# Mutations in a minibinder against an Acidobacteriota M48 family peptidase

An arginine projects from a helix at the edge of this binding site, beside a hydrophobic patch and an exposed β-strand. The target is an M48 family peptidase from Acidobacteriota, possibly one domain of it, and the binder is a 76-residue miniprotein. Every structure and effect on binding reported here comes from computation, not experiment.

Target sequence: MQLLAGELFPARETTEEIFRRVYGSLARSGAAPEVRVAVRPYVATMGKLRMTKAGIEVRLSELMAAAPATVREALAWILLSRLFRKAPPEHWVRHYRQYMHRKEVRHTHQLLRAARSRKKHCGPKGRAYDLEAMFEKLRERYFGPLMAKPELGWSGRLSRTLLGHYDHAHHAIVLSSWLDRAEVPEYVVEYVLYHEMLHLKHPVEHSRGRRTVHSRAFREEERRFERLTEAKAWLRASR

Starting binder: KSDRQTLKINGEKFYFEVDDNGIVRVRSKKPNSKLAKLILKKFNDTKSSFESAMWPLPGFIKKNGLELEIEIVDED

In the starting model, the binder's fourth strand (residues 68–74) pairs with the target backbone from Met51 to Ala44. Binder Ile70 and Ile72 face the target helix bearing the arginine, Arg82, while the binder's third helix lies against target Met51, Leu83 and Phe84. Each trial is compared with the current lead, initially this design.

Trial 1. Threonine in place of Ile70, with alanine in place of Val73, is predicted to be neutral, and the lead is unchanged. On the binder's fourth strand, Thr70 keeps the backbone bond to target Leu49 but trades contact with Leu79 and Leu83 for a hydrogen bond to Arg82. Binder Ala73 only grazes target Ala44. The new polar bond may offset the lost packing.

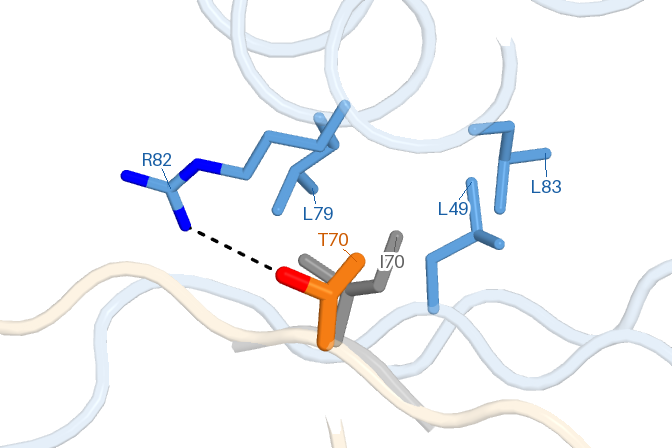
Threonine in place of Ile70 near target Leu49, Leu79, Arg82 and Leu83, with the old side chain gray, the new one orange and target residues blue. Each close-up shows one of several predicted models, with close polar atoms joined by dashes; the text goes by what most predictions agree on, which may be fewer bonds.

Trial 2. Tyrosine in place of both Thr6 and Ile61 scores far below the lead. The variant cannot be placed reliably on the target. Binder Thr6 had no stable contact, whereas Ile61, on the third helix, rested against target Met51. An aromatic ring may crowd that spot, though either mutation could be responsible.

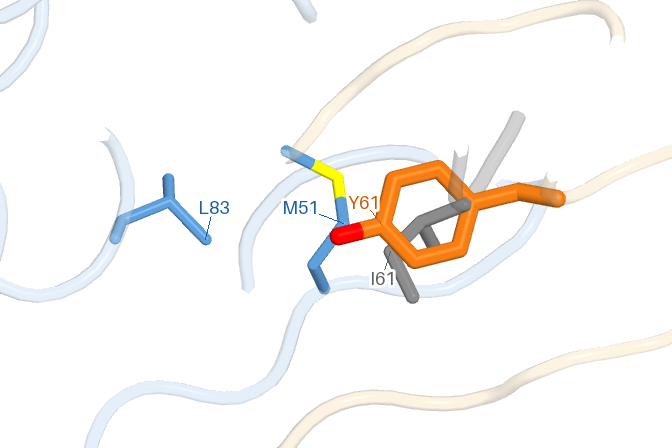
Tyrosine in place of Ile61, with target Met51 and Leu83.

Trial 3. Arginine in place of Ser52, with proline in place of Glu69, is predicted to be strongly deleterious. The binding mode becomes uncertain. Binder Ser52 lay near target Arg85, which could repel an arginine. Binder Glu69 touched target Lys48, and proline there could distort the pairing strand.

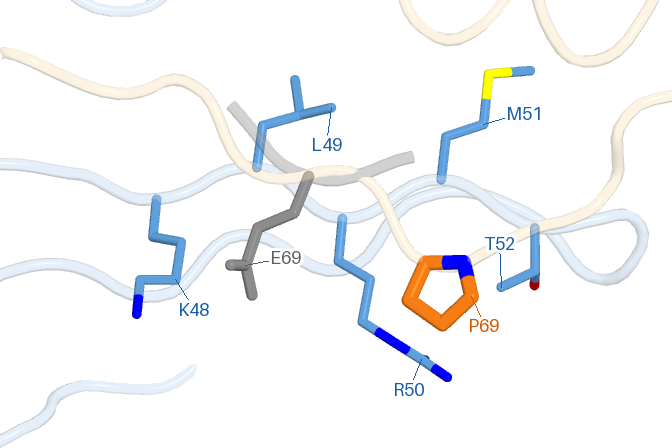
Proline in place of Glu69, laid onto the earlier pose, with target Lys48 through Thr52.

Trial 4. Alanine in place of both Met54 and Glu67 is predicted to boost binding, and the pair becomes part of the current lead. Binder Met54, in a loop, had only brushed target Arg28. Removing binder Glu67 breaks a salt bridge to target Arg50, but binder Glu69 leaves Lys48 to take it over. This substitution of partners may explain the tolerance, though not clearly the gain.

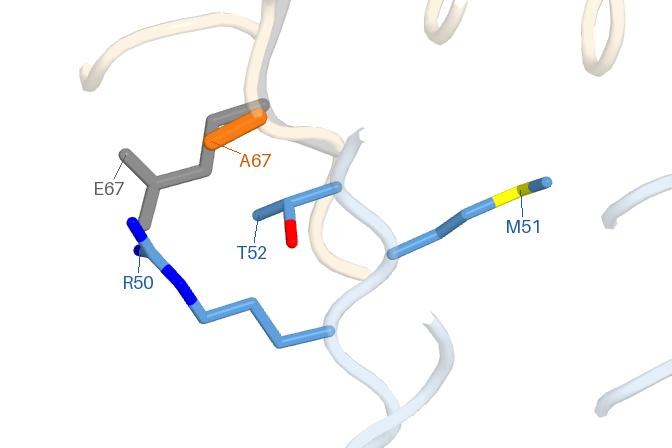
Alanine in place of Glu67, with target Arg50, Met51 and Thr52.

Trial 5. Leucine in place of both Phe50 and Ile72 scores above the lead, and both mutations are carried forward. Binder position 50, on the second helix, goes from marginal contact to none. Binder Leu72 retains backbone bonds to target Met46 and Gly47 and still nestles against Leu75, Ile78 and Tyr96, though no longer Leu79. Elsewhere, binder Asp76 gains a backbone hydrogen bond to target Arg113. Leucine may fit the pocket better, but its effect is not isolated.

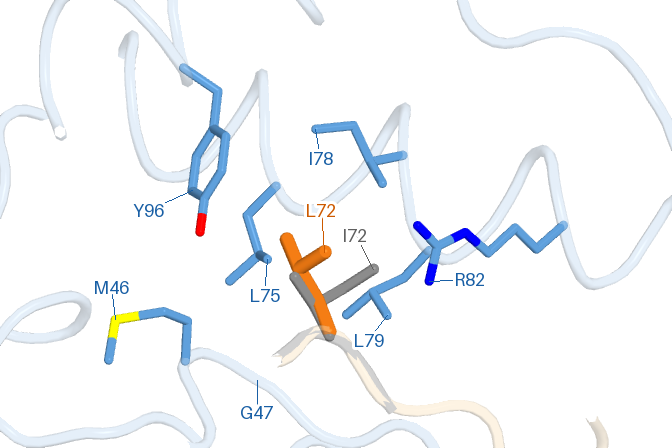
Leucine in place of Ile72, with target Met46, Gly47, Leu75, Ile78, Leu79 and Tyr96.

Trial 6. Tryptophan in place of Leu68, with asparagine in place of Glu71, is predicted to diminish binding sharply. No dependable complex emerges. Binder Leu68 was paired through its backbone with target Met51, and binder Glu71 hydrogen-bonded to target Thr45 alongside Lys48. Added bulk at the first position or lost reach and charge at the second could unsettle the strand.

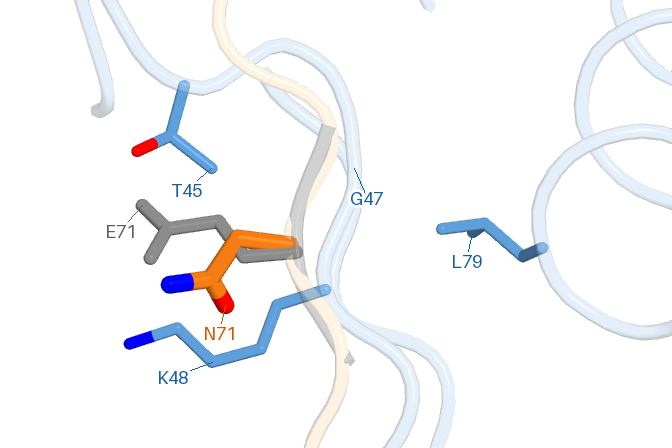
Asparagine in place of Glu71, with target Thr45, Gly47 and Lys48.

Trial 7. With leucine in place of Ile61 and glutamate in place of Ile70, the design scores far below the lead. Binder Leu61 lets go of target Met51, and binder Pro58 loses Met51 and Leu83. Binder Glu70 keeps its backbone bond and forms a salt bridge with target Arg85. That bridge probably cannot repay the loosened helix and the placement of a charge against Leu83.

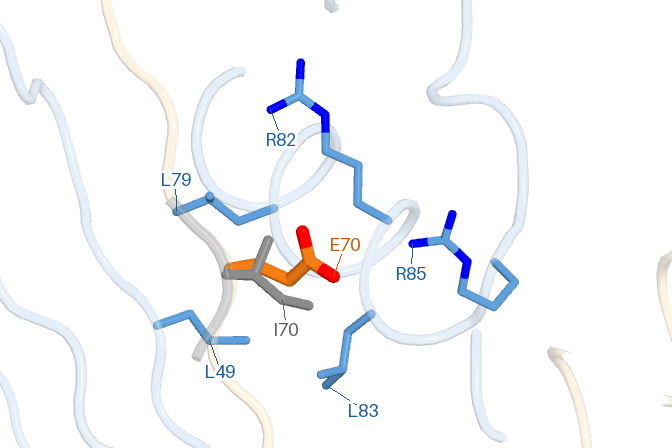
Glutamate in place of Ile70, with target Leu49, Arg82, Leu83 and Arg85.

Trial 8. Valine in place of Ala53, with threonine in place of Leu72, is predicted to be strongly deleterious. Binder position 53, on the second helix, remains peripheral. Binder Thr72 still reaches target Leu75 but not Ile78 or Tyr96, and binder Asp74 loses its backbone pairing with target Ala44. A small polar side chain probably underfills this hydrophobic pocket.

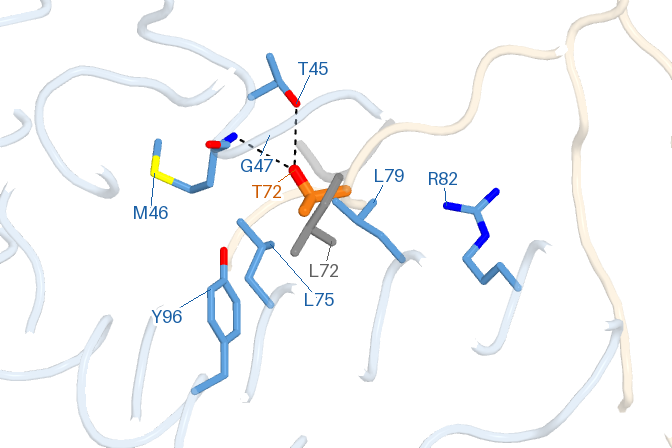
Threonine in place of Leu72, with target Met46, Gly47, Leu75 and Tyr96.

Trial 9. Histidine in place of Glu71, with aspartate in place of Leu72, scores below the lead. Binder His71 stays against target Lys48 but lacks the bond to Thr45. Binder Asp72 hydrogen-bonds to the backbone of target Met46 and Gly47, abandoning Leu75, Ile78 and Tyr96. Polar bonds again seem a poor exchange for filling the pocket.

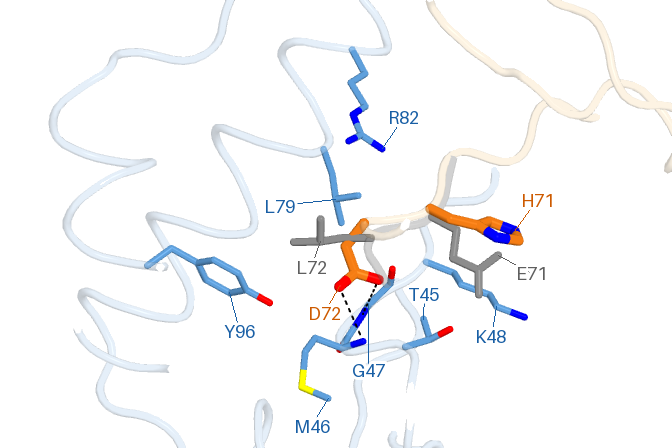
Histidine in place of Glu71 and aspartate in place of Leu72, with target Thr45, Met46, Gly47, Lys48 and Tyr96.

Trial 10. Isoleucine in place of Glu69, with glutamine in place of Glu71, is predicted to diminish binding greatly. The model finds no trustworthy placement. These binder glutamates had faced target Arg50 and Lys48, so neutralizing both plausibly removes the charge complementarity along the paired strands.

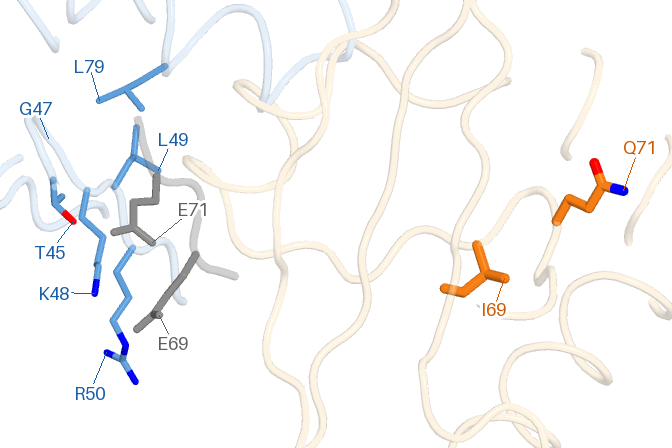
Isoleucine in place of Glu69 and glutamine in place of Glu71, laid onto the earlier pose, with target Thr45, Lys48 and Arg50.

Trial 11. Serine in place of both Ala54 and Glu69 is predicted to be deleterious. Binder position 54 loses only a glancing contact with target Arg28. Binder Ser69, short and uncharged, cannot maintain the salt bridge to target Arg50, which is the likelier cause.

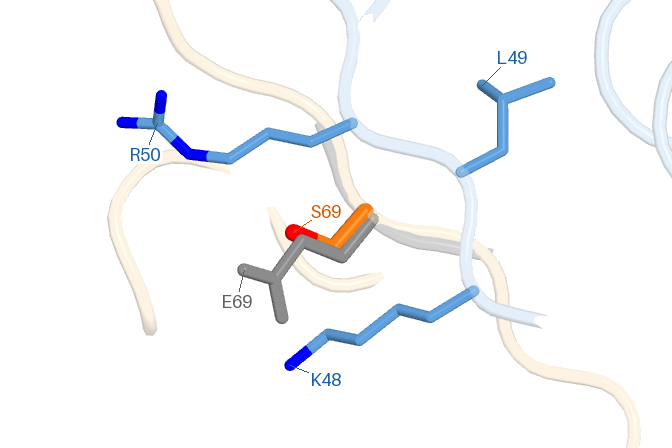
Serine in place of Glu69, with target Lys48, Leu49 and Arg50.

Trial 12. Lysine in place of Trp55, with valine in place of Ile70, scores far below the lead. Binder Trp55, in a loop, had lain against target Phe84 and Arg85, whereas lysine makes no lasting contact and brings like charge toward the arginine. Binder Val70 keeps its backbone bond and touches target Leu49, Leu79 and Arg82 but not Leu83. The missing aromatic ring seems the greater loss.

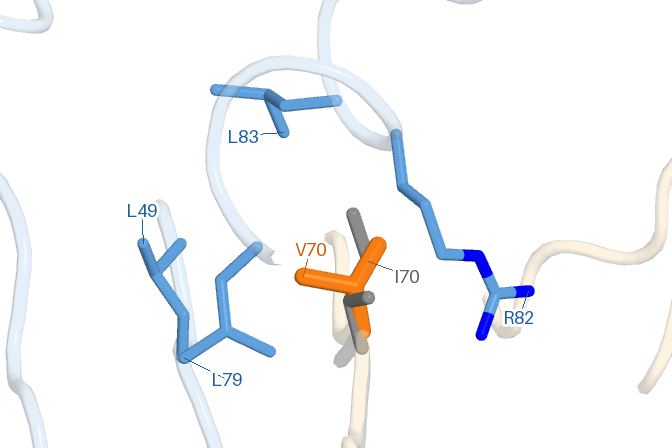
Valine in place of Ile70, with target Leu49, Leu79, Arg82 and Leu83.

Trial 13. Glutamate in place of Ala53, with arginine in place of Leu66, is predicted to be highly deleterious. The binder's position on the target is left unresolved. Binder Ala53 had only skimmed target Arg28, and binder Leu66 target Met51 and Thr52. Such faint contacts do not explain the result.

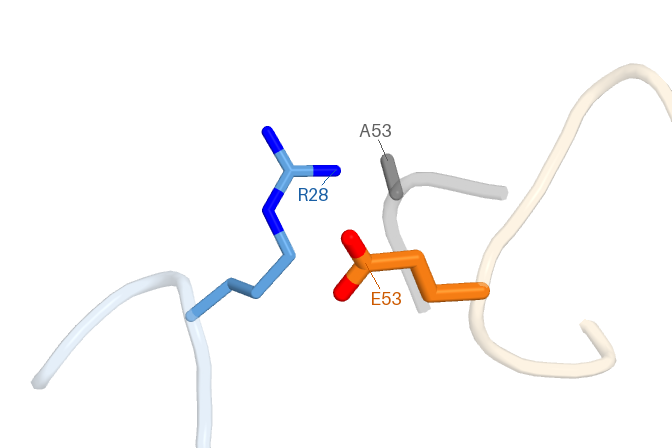
Glutamate in place of Ala53, laid onto the earlier pose, with target Arg28.

Trial 14. Asparagine in place of Gln5, with glutamate in place of Ala53, is predicted to diminish binding substantially. On the binder's first strand, Asn5 loses glutamine's hydrogen bond to the backbone of target Arg82, perhaps because it is shorter. Binder Glu53 approaches target Arg28, Arg85 and Lys86 without forming a salt bridge. It also featured in trial 13 and may share responsibility.

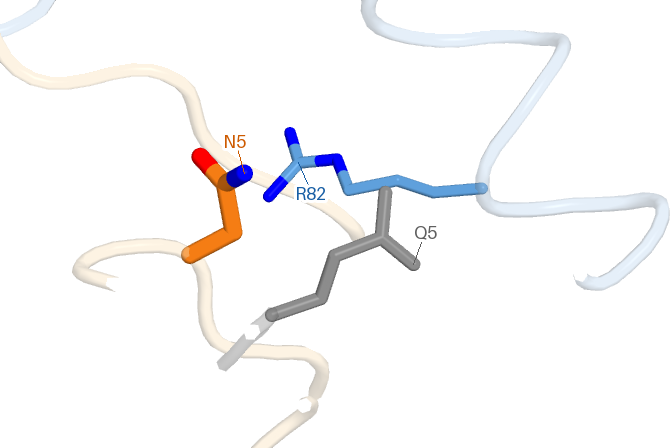
Asparagine in place of Gln5, with target Arg82 and the old binder laid onto the new pose.

Trial 15. Aspartate in place of Gly65, with valine in place of Ile70, is predicted to be beneficial, and this variant becomes the current lead. Binder Asp65 adds a salt bridge to target Lys53 from a loop position that had no stable contact. Binder Val70 keeps its backbone bond and sits against target Leu79 and Leu83. The binder shifts, so that its Asp3 meets target Tyr96 and Arg97 and its Gln5 bonds to the backbone of target Ile78. Neither mutation is isolated, but valine's compatibility here points to the loss of Trp55 as the problem in trial 12.

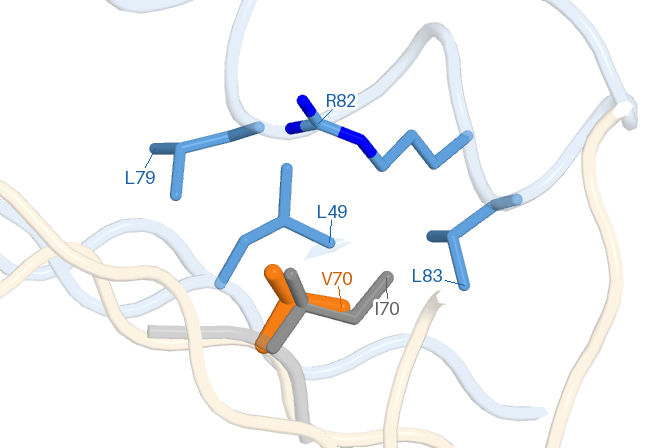
Valine in place of Ile70, with target Leu49, Leu79, Arg82 and Leu83.

Trial 16. Proline in place of Lys34, with isoleucine in place of Lys62, scores far below the lead. Binder Ile62, on the third helix, keeps contact with target Lys53 and adds Met51, but binder Asp3, Gln5 and Phe16 lose contacts with target Tyr96, Ile78 and Arg82, respectively. Binder position 34 is away from the interface, although proline could disturb the first helix.

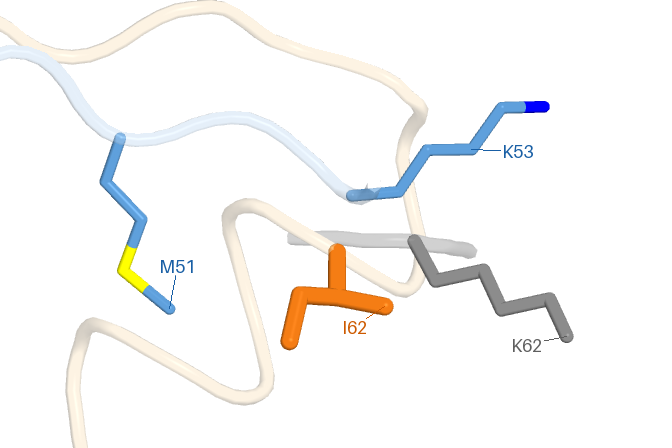
Isoleucine in place of Lys62, with target Met51 and Lys53.

Trial 17. Tryptophan in place of Gln5, with glutamate in place of Lys63, is predicted to be strongly deleterious. Binder Trp5 leans on target Arg82 but lacks glutamine's hydrogen bonds to that residue and Ile78, and binder Asp3 loses its salt bridge to target Arg97. Binder position 63 makes no steady contact either way, suggesting that the lost glutamine matters more.

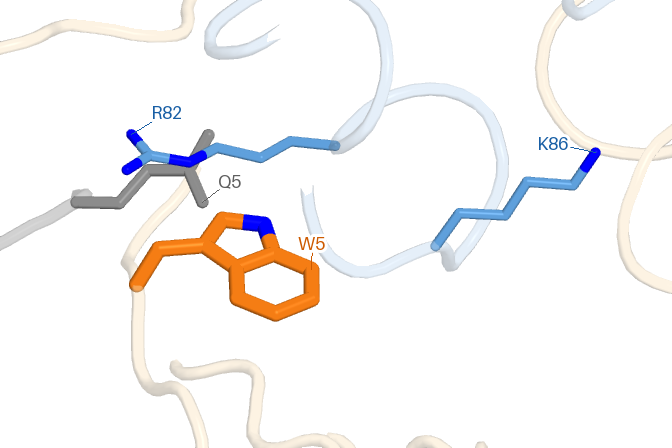
Tryptophan in place of Gln5, with target Arg82 and Lys86 and the old binder laid onto the new pose.

Trial 18. Arginine in place of Pro58, with isoleucine in place of Lys62, is predicted to diminish binding markedly. Binder Arg58 hydrogen-bonds to target Tyr23 and touches Met51, while Ile62 stays against target Lys53. However, binder Asp3 loses target Tyr96 and Arg97, and Gln5 its bond to Ile78. As in trial 16, which shares Ile62, local gains on the third helix may cost the first strand its hold.

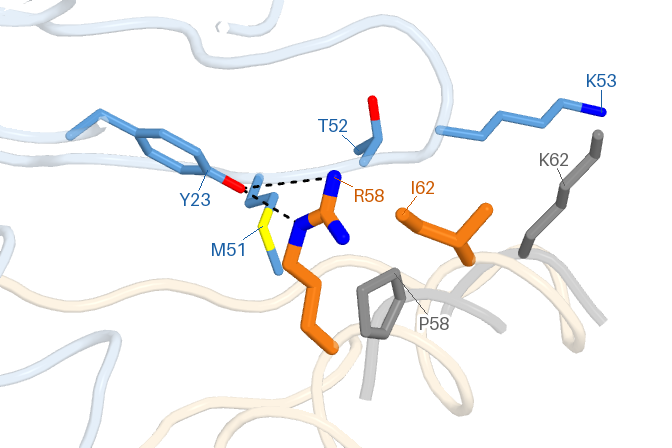
Arginine in place of Pro58 and isoleucine in place of Lys62, with target Tyr23, Met51 and Lys53 and the old binder laid onto the new pose.

The best design overall comes from trial 15 and carries Leu50, Ala54, Asp65, Ala67, Val70 and Leu72. It scores far above the starting binder, and its interface is predicted with confidence.

Final binder: KSDRQTLKINGEKFYFEVDDNGIVRVRSKKPNSKLAKLILKKFNDTKSSLESAAWPLPGFIKKNDLALEVELVDED

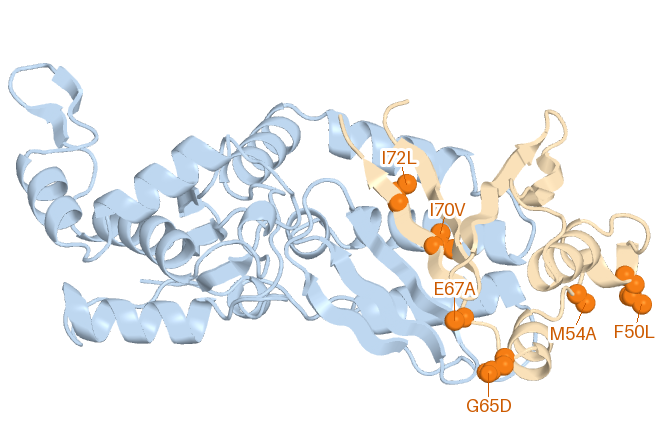
The final complex, with the target pale blue, the binder pale orange and side chains that differ from the start as orange spheres.

Because all mutations were tried in pairs, preferences at single positions are inferences. The predictions favor a binder strand whose residues 68, 70, 72 and 74 pair with the target backbone between Met51 and Ala44. On one face, they favor leucine at binder position 72 against target Leu75, Ile78 and Tyr96, and a compact, uncharged residue such as valine at 70 against Leu79 and Leu83. On the other, they favor glutamates at binder positions 69 and 71 near target Lys48 and Arg50.

Around this strand, the favored design places binder Asp65 against target Lys53, Asp3 against Arg97 and Gln5 against Ile78 and Arg82. Binder Trp55, Leu57 and Ile61 cover target Met51, Leu83 and Phe84. The predictions argue against polar residues at binder position 72, a charge at 70, removal of the two strand glutamates, and replacement of Gln5, Trp55, Ile61 or Lys62. A new salt bridge or hydrogen bond appears to be of little value when it displaces established contacts.